# Fitting a helical minibinder to the loops of MsrB

How can a helix grip a surface where oily side chains lie among charges of both signs? This site on the target, peptide methionine sulfoxide reductase MsrB, is built mostly from loops that mix aromatic rings with arginines and acidic residues. A binder must cover nonpolar surface without leaving buried charges unpaired.

Target sequence: MSSENPSKKTSPFERPTDDDLRGRLTDLQYQVTQQEGTERPFQNEFWDEKRDGLYVDVVSGEPLFSSRDKFDSGTGWPSFTRPVDPAHIVERKDNKLFMERIEVRSKNGDSHLGHLFPDGPAPTGLRYCINSASLRFIPRESLEAEGYGEYLELFE

Starting minibinder, 65 residues: DKEKEFMAFLIKNYDYLKYILVEDGEKEAKKEFFKRLRKFSEFTDEDAEKFFKMFLEMVEEDLKQ

A model of the two together, with the target as the first chain:
């Protein structure tokens, strides 16, 4: 087994410098991903998005969710039953409210995404309640061209 | 039990209703709260009033932090 090279990364997805983020992200995207802000319900980019495609971290580009796992939760934010790759998700306990909640962050981008709830539908029973401003959507037909071709199998 | 059902209601609706309360005020928040509560489960008007007061207290506590 080859040894790990200390300079070699196991993920192709990197967090840009803060200066780059400030230049690329809208104020809302920055507020949500970097400052744990929450966007307006029912008036955000993806709450009612129905196209087949992949949702990636707006910060790092790492794949987070698929349209195939998306469902209408009635909450006003995009909702998913599971991530496309658990290795890209960090879950943290959040004890700030009247109840324990689970914050969801991206692993490589270290972006605040939203929260995880146990009131989702089958098959998982889970609801990943995610801010649209943390996501960039890649339609199915654009996956290969944008370098996400390995994710086309999610739509077969 | 009513309290368990209310907690399940809040798990789904708290963030939205908090947003409405903070941005649009108590009158609009109460209107939305009752609308969504009626769709979620059958509560008496007395219970709905009680739970709305509890929701307001929860948001007040939340905003102190």
């Amino acid at each position: 087994m080859s040894s790990e090279n200390p300079s070699k990364k196991t993920s192709p997805f990197e967090r840009p410098t803060d200066d780059d983020l400030r230049g690329r992200l809208t104020d809302l995207q920055y507020q949500v991903t970097q400052q744990e802000g929450t966007e307006r319900p029912f008036q955000n980019e993806f709450w009612d998005e129905k196209r087949d495609g992949l949702y990636v971290d707006v910060v790092s580009g790492e794949p987070l969710f698929s349209s195939r796992d998306k469902f209408d939760s009635g909450t006003g934010w995009p909702s998913f039953t599971r991530p496309v790759d658990p290795a890209h998700i960090v879950e943290r306990k959040d004890n700030k409210l009247f109840m324990e909640r689970i914050e969801v962050r991206s692993k490589n981008g270290d972006s605040h995404l939203g929260h995880l709830f146990p009131d989702g539908p089958a098959p998982t029973g889970l609801r990943y309640c995610i801010n649209s401003a943390s996501l960039r959507f890649i339609p199915r037909e654009s996956l290969e061209a944008e370098g996400y071709g390995e994710y086309l199998e999610l739509f077969e | 039990d009513k309290e368990k059902e209310f907690m399940a209601f809040l798990i789904k609706n708290y963030d939205y209703l908090k947003y409405i309360l903070v941005e649009d005020g108590e009158k609009e928040a109460k209107k939305e709260f009752f609308k969504r509560l009626r769709k979620f489960s059958e509560f008496t008007d007395e219970d709905a009033e009680k739970f709305f007061k509890m929701f307001l207290e929860m948001v007040e506590e939340d905003l102190k932090q």

Every structure and effect described here is predicted, and none comes from measurement. Each variant is made from the baseline, the best design so far, and compared with it. The first baseline is the starting binder, which meets the target mainly through helix 1.

## I11K and K12R

In helix 1, binder I11 touches target M99, F117 and D119 and has a backbone hydrogen bond to R127, while binder K12 hydrogen-bonds to the target's S73 backbone. What happens when they become lysine and arginine, respectively?

The pair is predicted to impair binding severely, and no reliable bound structure emerges. Placing a charge against methionine and phenylalanine is a plausible cause, although the mutations are not tested separately.

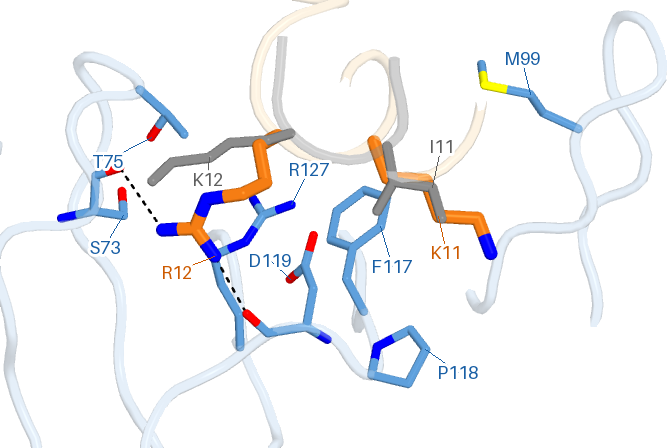
I11K and K12R near target S73, M99, F117 and D119, with old side chains gray, new ones orange and target residues blue. In every panel, a dashed line is a polar contact in that particular model; the discussion ignores those that don't recur across predictions.

## D15Y and Y19E

Further along helix 1, binder D15 lies against target W77 and forms a salt bridge with R101, and binder Y19 rests on target R40 and P41. Can acid and ring trade places, with tyrosine at 15 and glutamate at 19?

Predicted binding is greatly impaired, leaving the binder's placement uncertain. The exchange probably sacrifices both a charge pair and a ring contact.

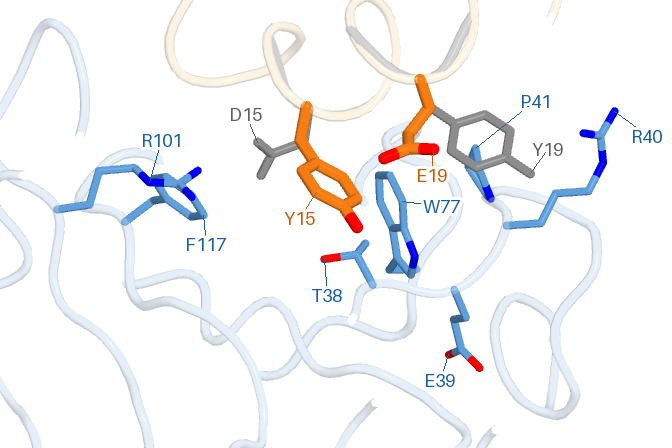
D15Y and Y19E laid onto the baseline pose, near target R40, P41, W77 and R101.

## I11Y

Binder I11 sits among target M99, F117 and D119. How does tyrosine fare there?

This mutation alone is predicted to impair binding sharply. With no dependable model of the complex, crowding is only an inference: a long, rigid ring may not fit where compact isoleucine does.

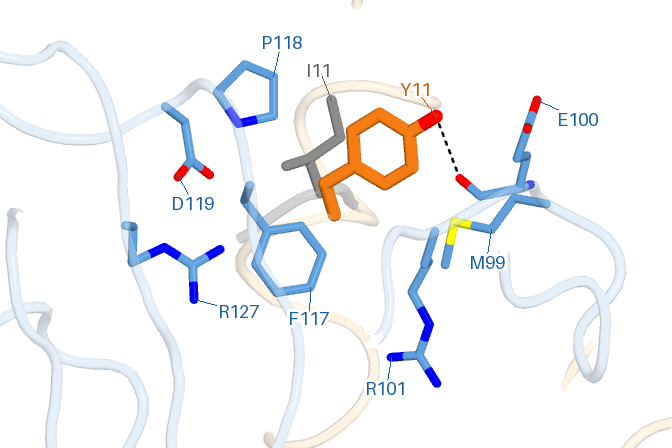
I11Y beside target M99, F117, P118 and D119.

## D15L

Leucine resembles aspartate in shape but has no charge. What does it do in place of binder D15, the partner of target W77 and R101?

It is predicted to impair binding. L15 keeps target W77 and adds H115 and F117, but loses the salt bridge. Target R101 pairs with binder D62 instead, binder I11 trades target M99 for P118, and binder Y14 leaves target F98. The added nonpolar contact apparently cannot repay the lost pairing and these shifts.

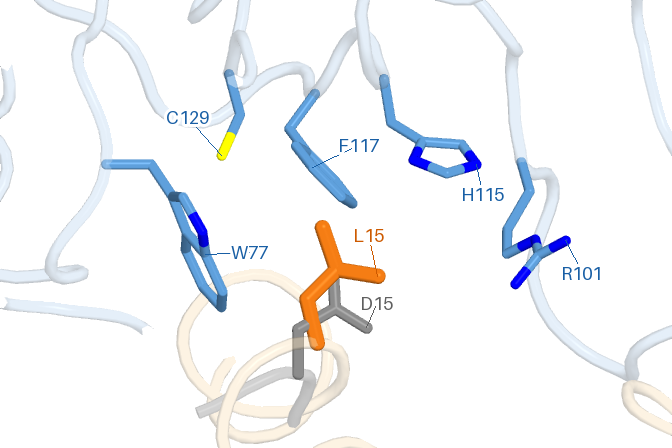
D15L among target W77, R101, H115 and F117.

## D62L

In helix 3, binder D62 touches target L97. What follows if this acid becomes a leucine too?

The mutation is predicted to impair binding strongly. L62 still touches target L97, while binder I11 loses its contact with target D119. These small differences do not explain so large an effect.

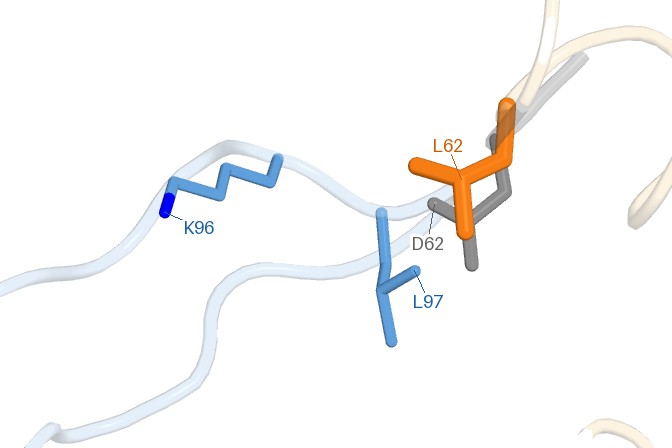
D62L next to target K96 and L97.

## K12R and Y19F

Binder K12 reaches the target's S73 backbone, and binder Y19 covers target R40 and P41. What comes of two conservative mutations, to arginine and phenylalanine?

Together they are predicted to improve binding, and both enter the baseline. R12 keeps the bond to target S73, touches T75, and engages D119 through a salt bridge and a backbone hydrogen bond, despite the like charge of target R127 nearby. F19 retains target R40 and P41 and adds E39. Arginine's broad, charged tip probably helps by linking two loops, but the credit cannot be divided between the mutations.

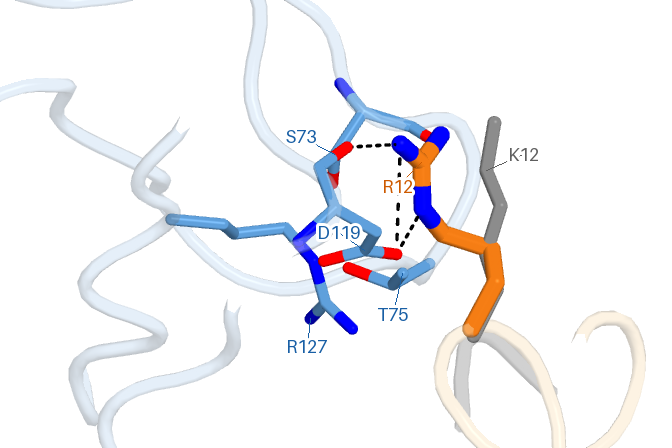
K12R with target S73, T75, D119 and R127.

## R12L

Binder R12 now spans target S73, T75 and D119. Can leucine stand in for it?

A large impairment of binding is predicted, with no trustworthy bound arrangement. Leucine would remove any repulsion from target R127, but it offers neither charge nor side-chain hydrogen bonds, which likely matter more.

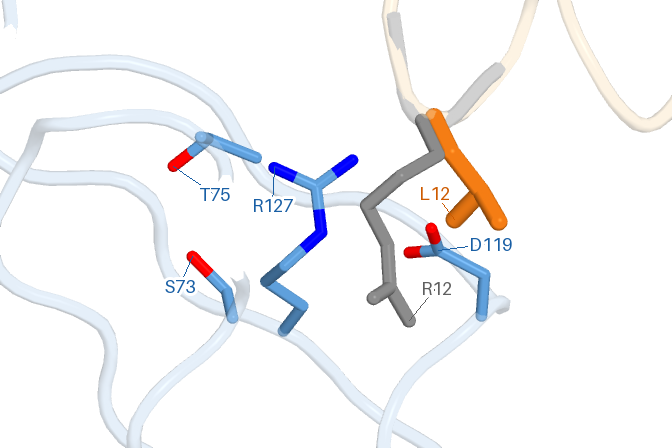
R12L laid onto the baseline pose, near target S73, T75, D119 and R127.

## F19Y and D62A

Binder F19 lies over target E39, R40 and P41, and binder D62 meets target L97. What if 19 returns to tyrosine while 62 shrinks to alanine?

This variant is predicted to impair binding. Y19 gains a hydrogen bond to target R40 but loses E39, and A62 only grazes target L97. Binder Y16 leaves target W77, and a baseline salt bridge between binder D24 and target R40 disappears. The hydroxyl may compete for that arginine, though the alanine could also be responsible.

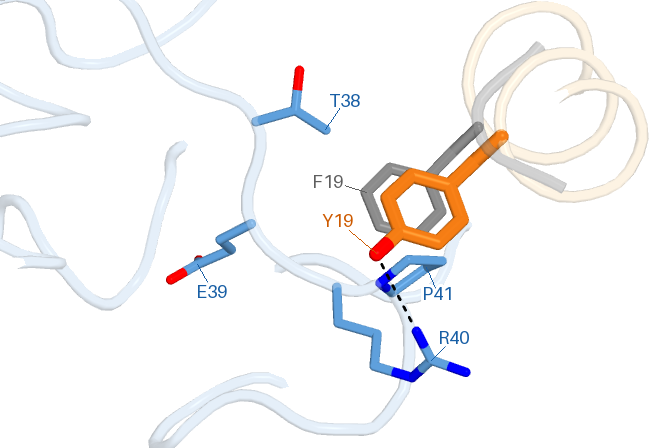
F19Y beside target E39, R40 and P41.

## L10R and F19A

In helix 1, binder L10 leans on target F98, while binder F19 covers target E39 through P41. How does the design respond to arginine at 10 and alanine at 19?

The combination is predicted to impair binding heavily, and the complex cannot be modelled with confidence. Stripping nonpolar contact from separate patches is a likely reason, with each mutation's share unknown.

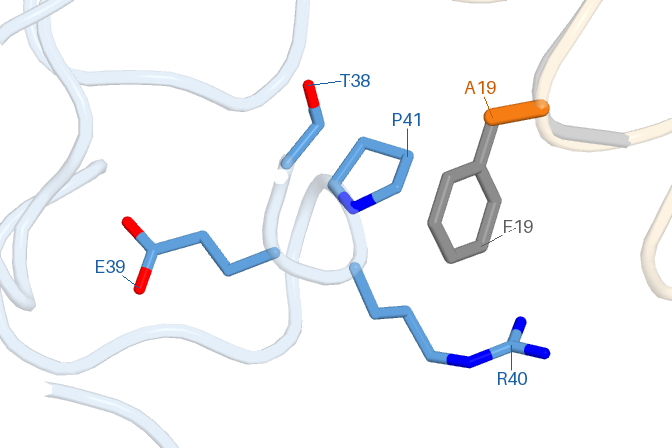
F19A laid onto the baseline pose, near target E39, R40 and P41.

## L10Y

Binder L10's partner, target F98, is aromatic. What does an aromatic tyrosine at 10 bring?

Binding is predicted to be impaired. Y10 still touches target F98 and gains no new partner, while binder D24 loses its salt bridge to target R40. The contacts do not show how that distant loss arises.

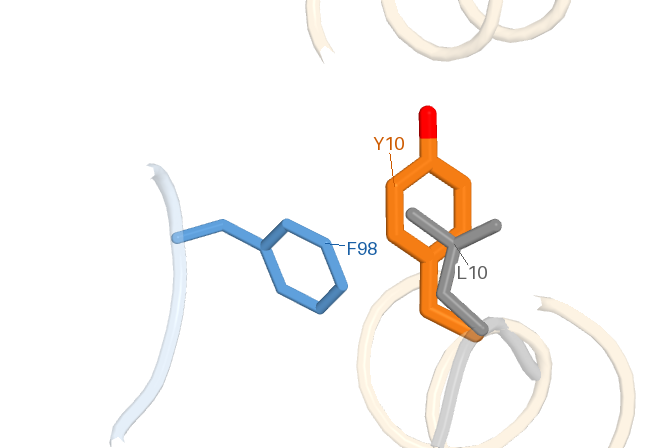
L10Y against target F98.

## R12Y and D24E

In helix 1, binder R12 and D24 form salt bridges with target D119 and R40, respectively. What results from tyrosine at 12 and the longer acid glutamate at 24?

The prediction is severely impaired binding, without a well-defined complex. Glutamate preserves its position's charge and tyrosine does not, so R12Y is the likelier cause, though this remains unproven.

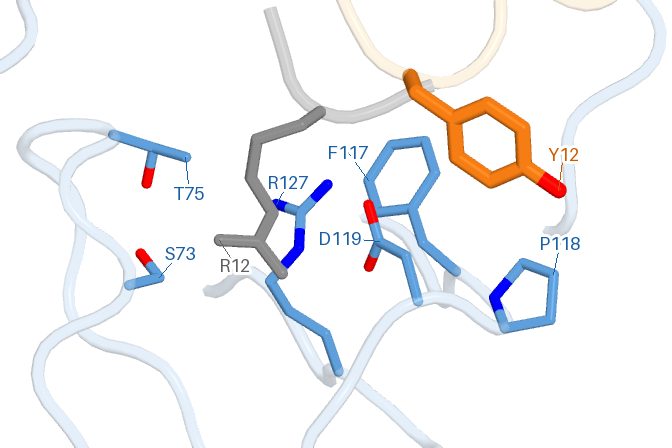
R12Y near target S73, T75, D119 and R127.

## R12D

Binder R12 pairs with target D119 but also lies near the positive target R127. What does reversing its charge with aspartate do?

The reversal is predicted to impair binding greatly, and the new contacts are uncertain. Aspartate probably repels target D119 and cannot donate a hydrogen bond to S73. Like the leucine and tyrosine variants, this suggests a preference for a long, positive side chain.

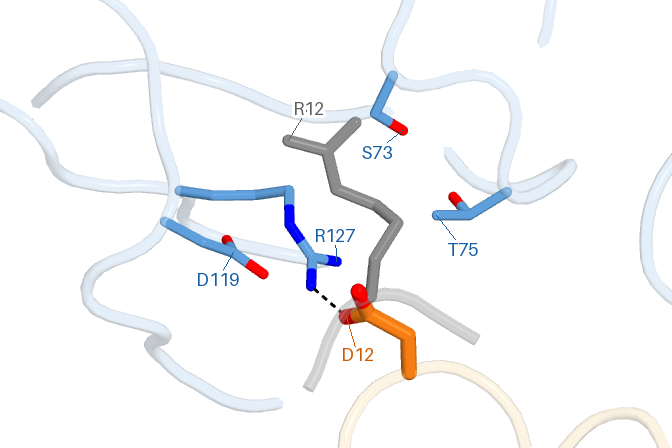
R12D with target S73, T75, D119 and R127.

## I11M

In this baseline, binder I11 touches target F117 and D119. Is flexible, nonpolar methionine an equivalent?

The swap is predicted to impair binding. M11 keeps those contacts and the backbone bond to target R127 and adds P118, but binder R12 loses target T75. Considering the tyrosine result too, the position seems to suit a compact, branched shape that leaves its neighbor undisturbed.

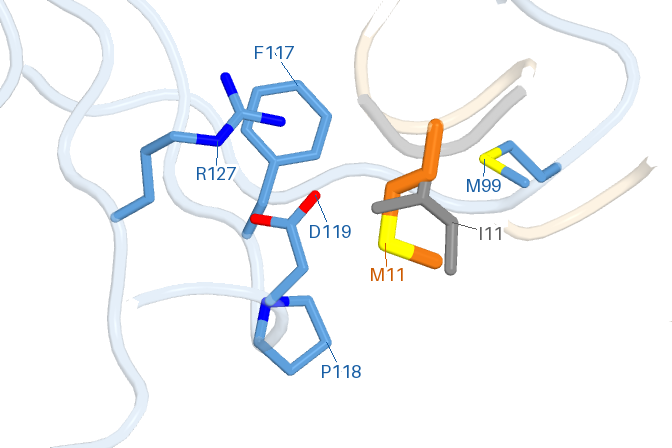
I11M among target M99, F117, P118 and D119.

## Y14R and F19M

Binder Y14, in helix 1, rests against target L97 and F98, and binder F19 against target E39 through P41. What happens with arginine at 14 and methionine at 19?

These mutations are predicted to impair binding drastically, and no convincing placement is found. Both remove a flat ring from a target loop, so either or both may be responsible.

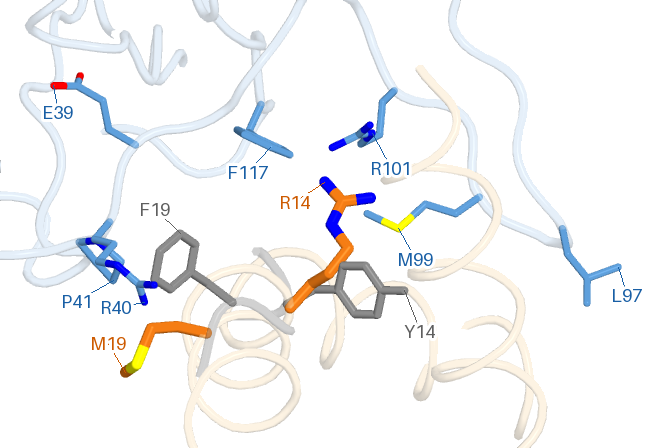
Y14R and F19M with target R40, P41, L97 and R101.

## F19I

Can isoleucine, also hydrophobic, take over from binder F19 on target E39, R40 and P41?

Predicted binding is strongly impaired. I19 keeps target P41 but exchanges E39 and R40 for T38 and W77. Binder E23 gains a salt bridge to target R40, while binder R12 loses target T75. A ring probably spreads across this loop in a way that a short, branched side chain cannot.

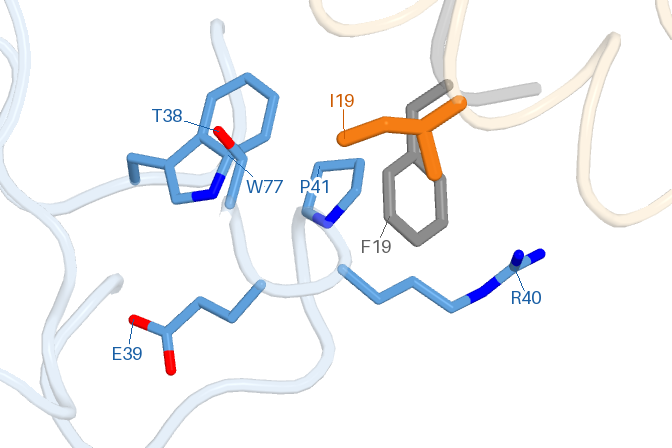
F19I near target T38, E39, R40, P41 and W77.

## N13F

Binder N13, in helix 1, has no consistent contact with the target. What changes when it becomes phenylalanine?

The mutation is predicted to improve binding and joins the baseline. F13 reaches target T75, which binder R12 also touches. The ring likely covers threonine's methyl group, extending the interface without giving up an existing contact.

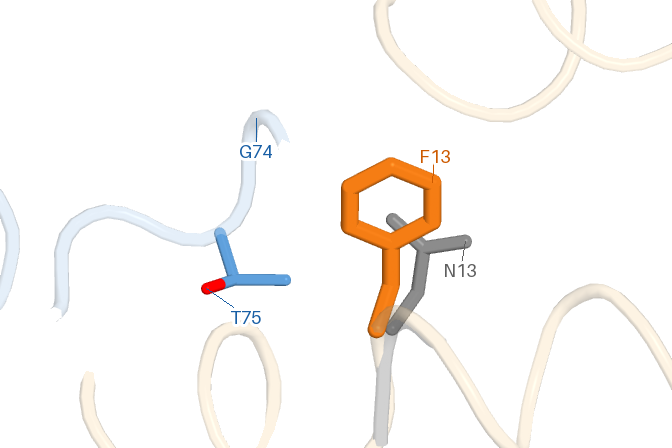
N13F beside target G74 and T75.

## R36L

From helix 2, binder R36 lies against target F42. How does leucine compare as a neighbor for that ring?

Leucine is predicted to impair binding, so arginine stays. L36 makes no lasting contact with the target, presumably because it is too short to reach.

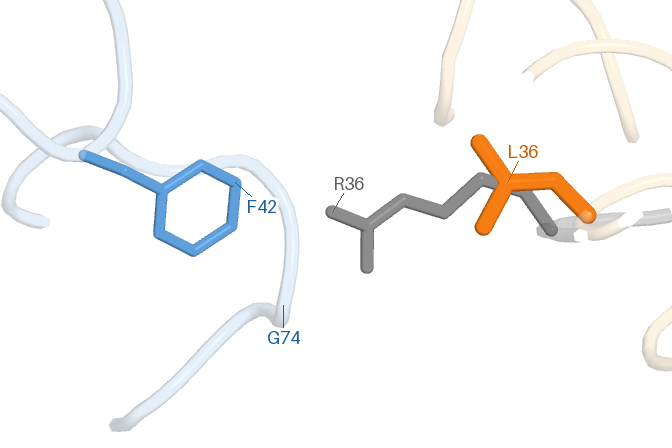
R36L near target F42 and G74.

## The resulting design

The best design carries K12R, Y19F and N13F. It has a confidently modelled interface and is predicted to bind far better than the starting binder.

Final sequence: DKEKEFMAFLIRFYDYLKFILVEDGEKEAKKEFFKRLRKFSEFTDEDAEKFFKMFLEMVEEDLKQ

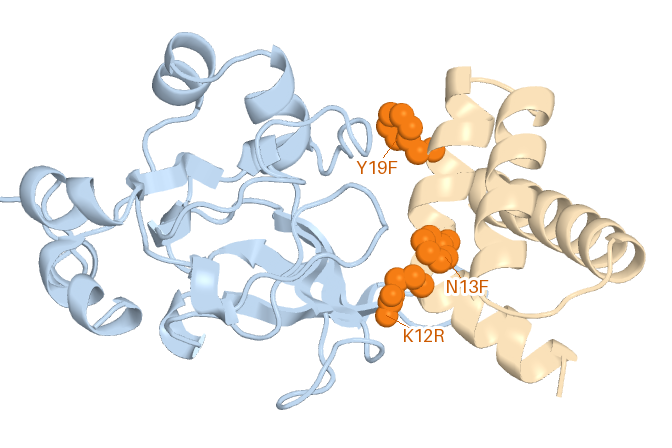
The final complex, with the target pale blue, the binder pale orange and the side chains changed from the start as orange spheres.

## What MsrB asks of a binder

The predictions favor a first helix with closely fitted nonpolar side chains. Binder I11 sits by target M99 and F117, binder F13 covers target T75, and binder F19 lays a ring across target E39 through P41. Binder M7, L10, Y14 and M58 gather around target F98, and binder Y16 meets target P41, F42 and W77, although only L10 among these five is tested alone.

They also favor matched charges: a long, positive hydrogen-bond donor at binder position 12 for target S73 and D119, and an acid at 15 for target R101. Binder D24 pairs similarly with target R40, though its contribution is not isolated.

The changes predicted to impair binding, and so best avoided, include lengthening the side chain at 11, removing the charge at 12 or 15, and dropping the ring at 19. Nor does a nonpolar neighbor alone justify a nonpolar mutation: the predictions prefer binder R36 and D62 to leucine, even beside target F42 and L97.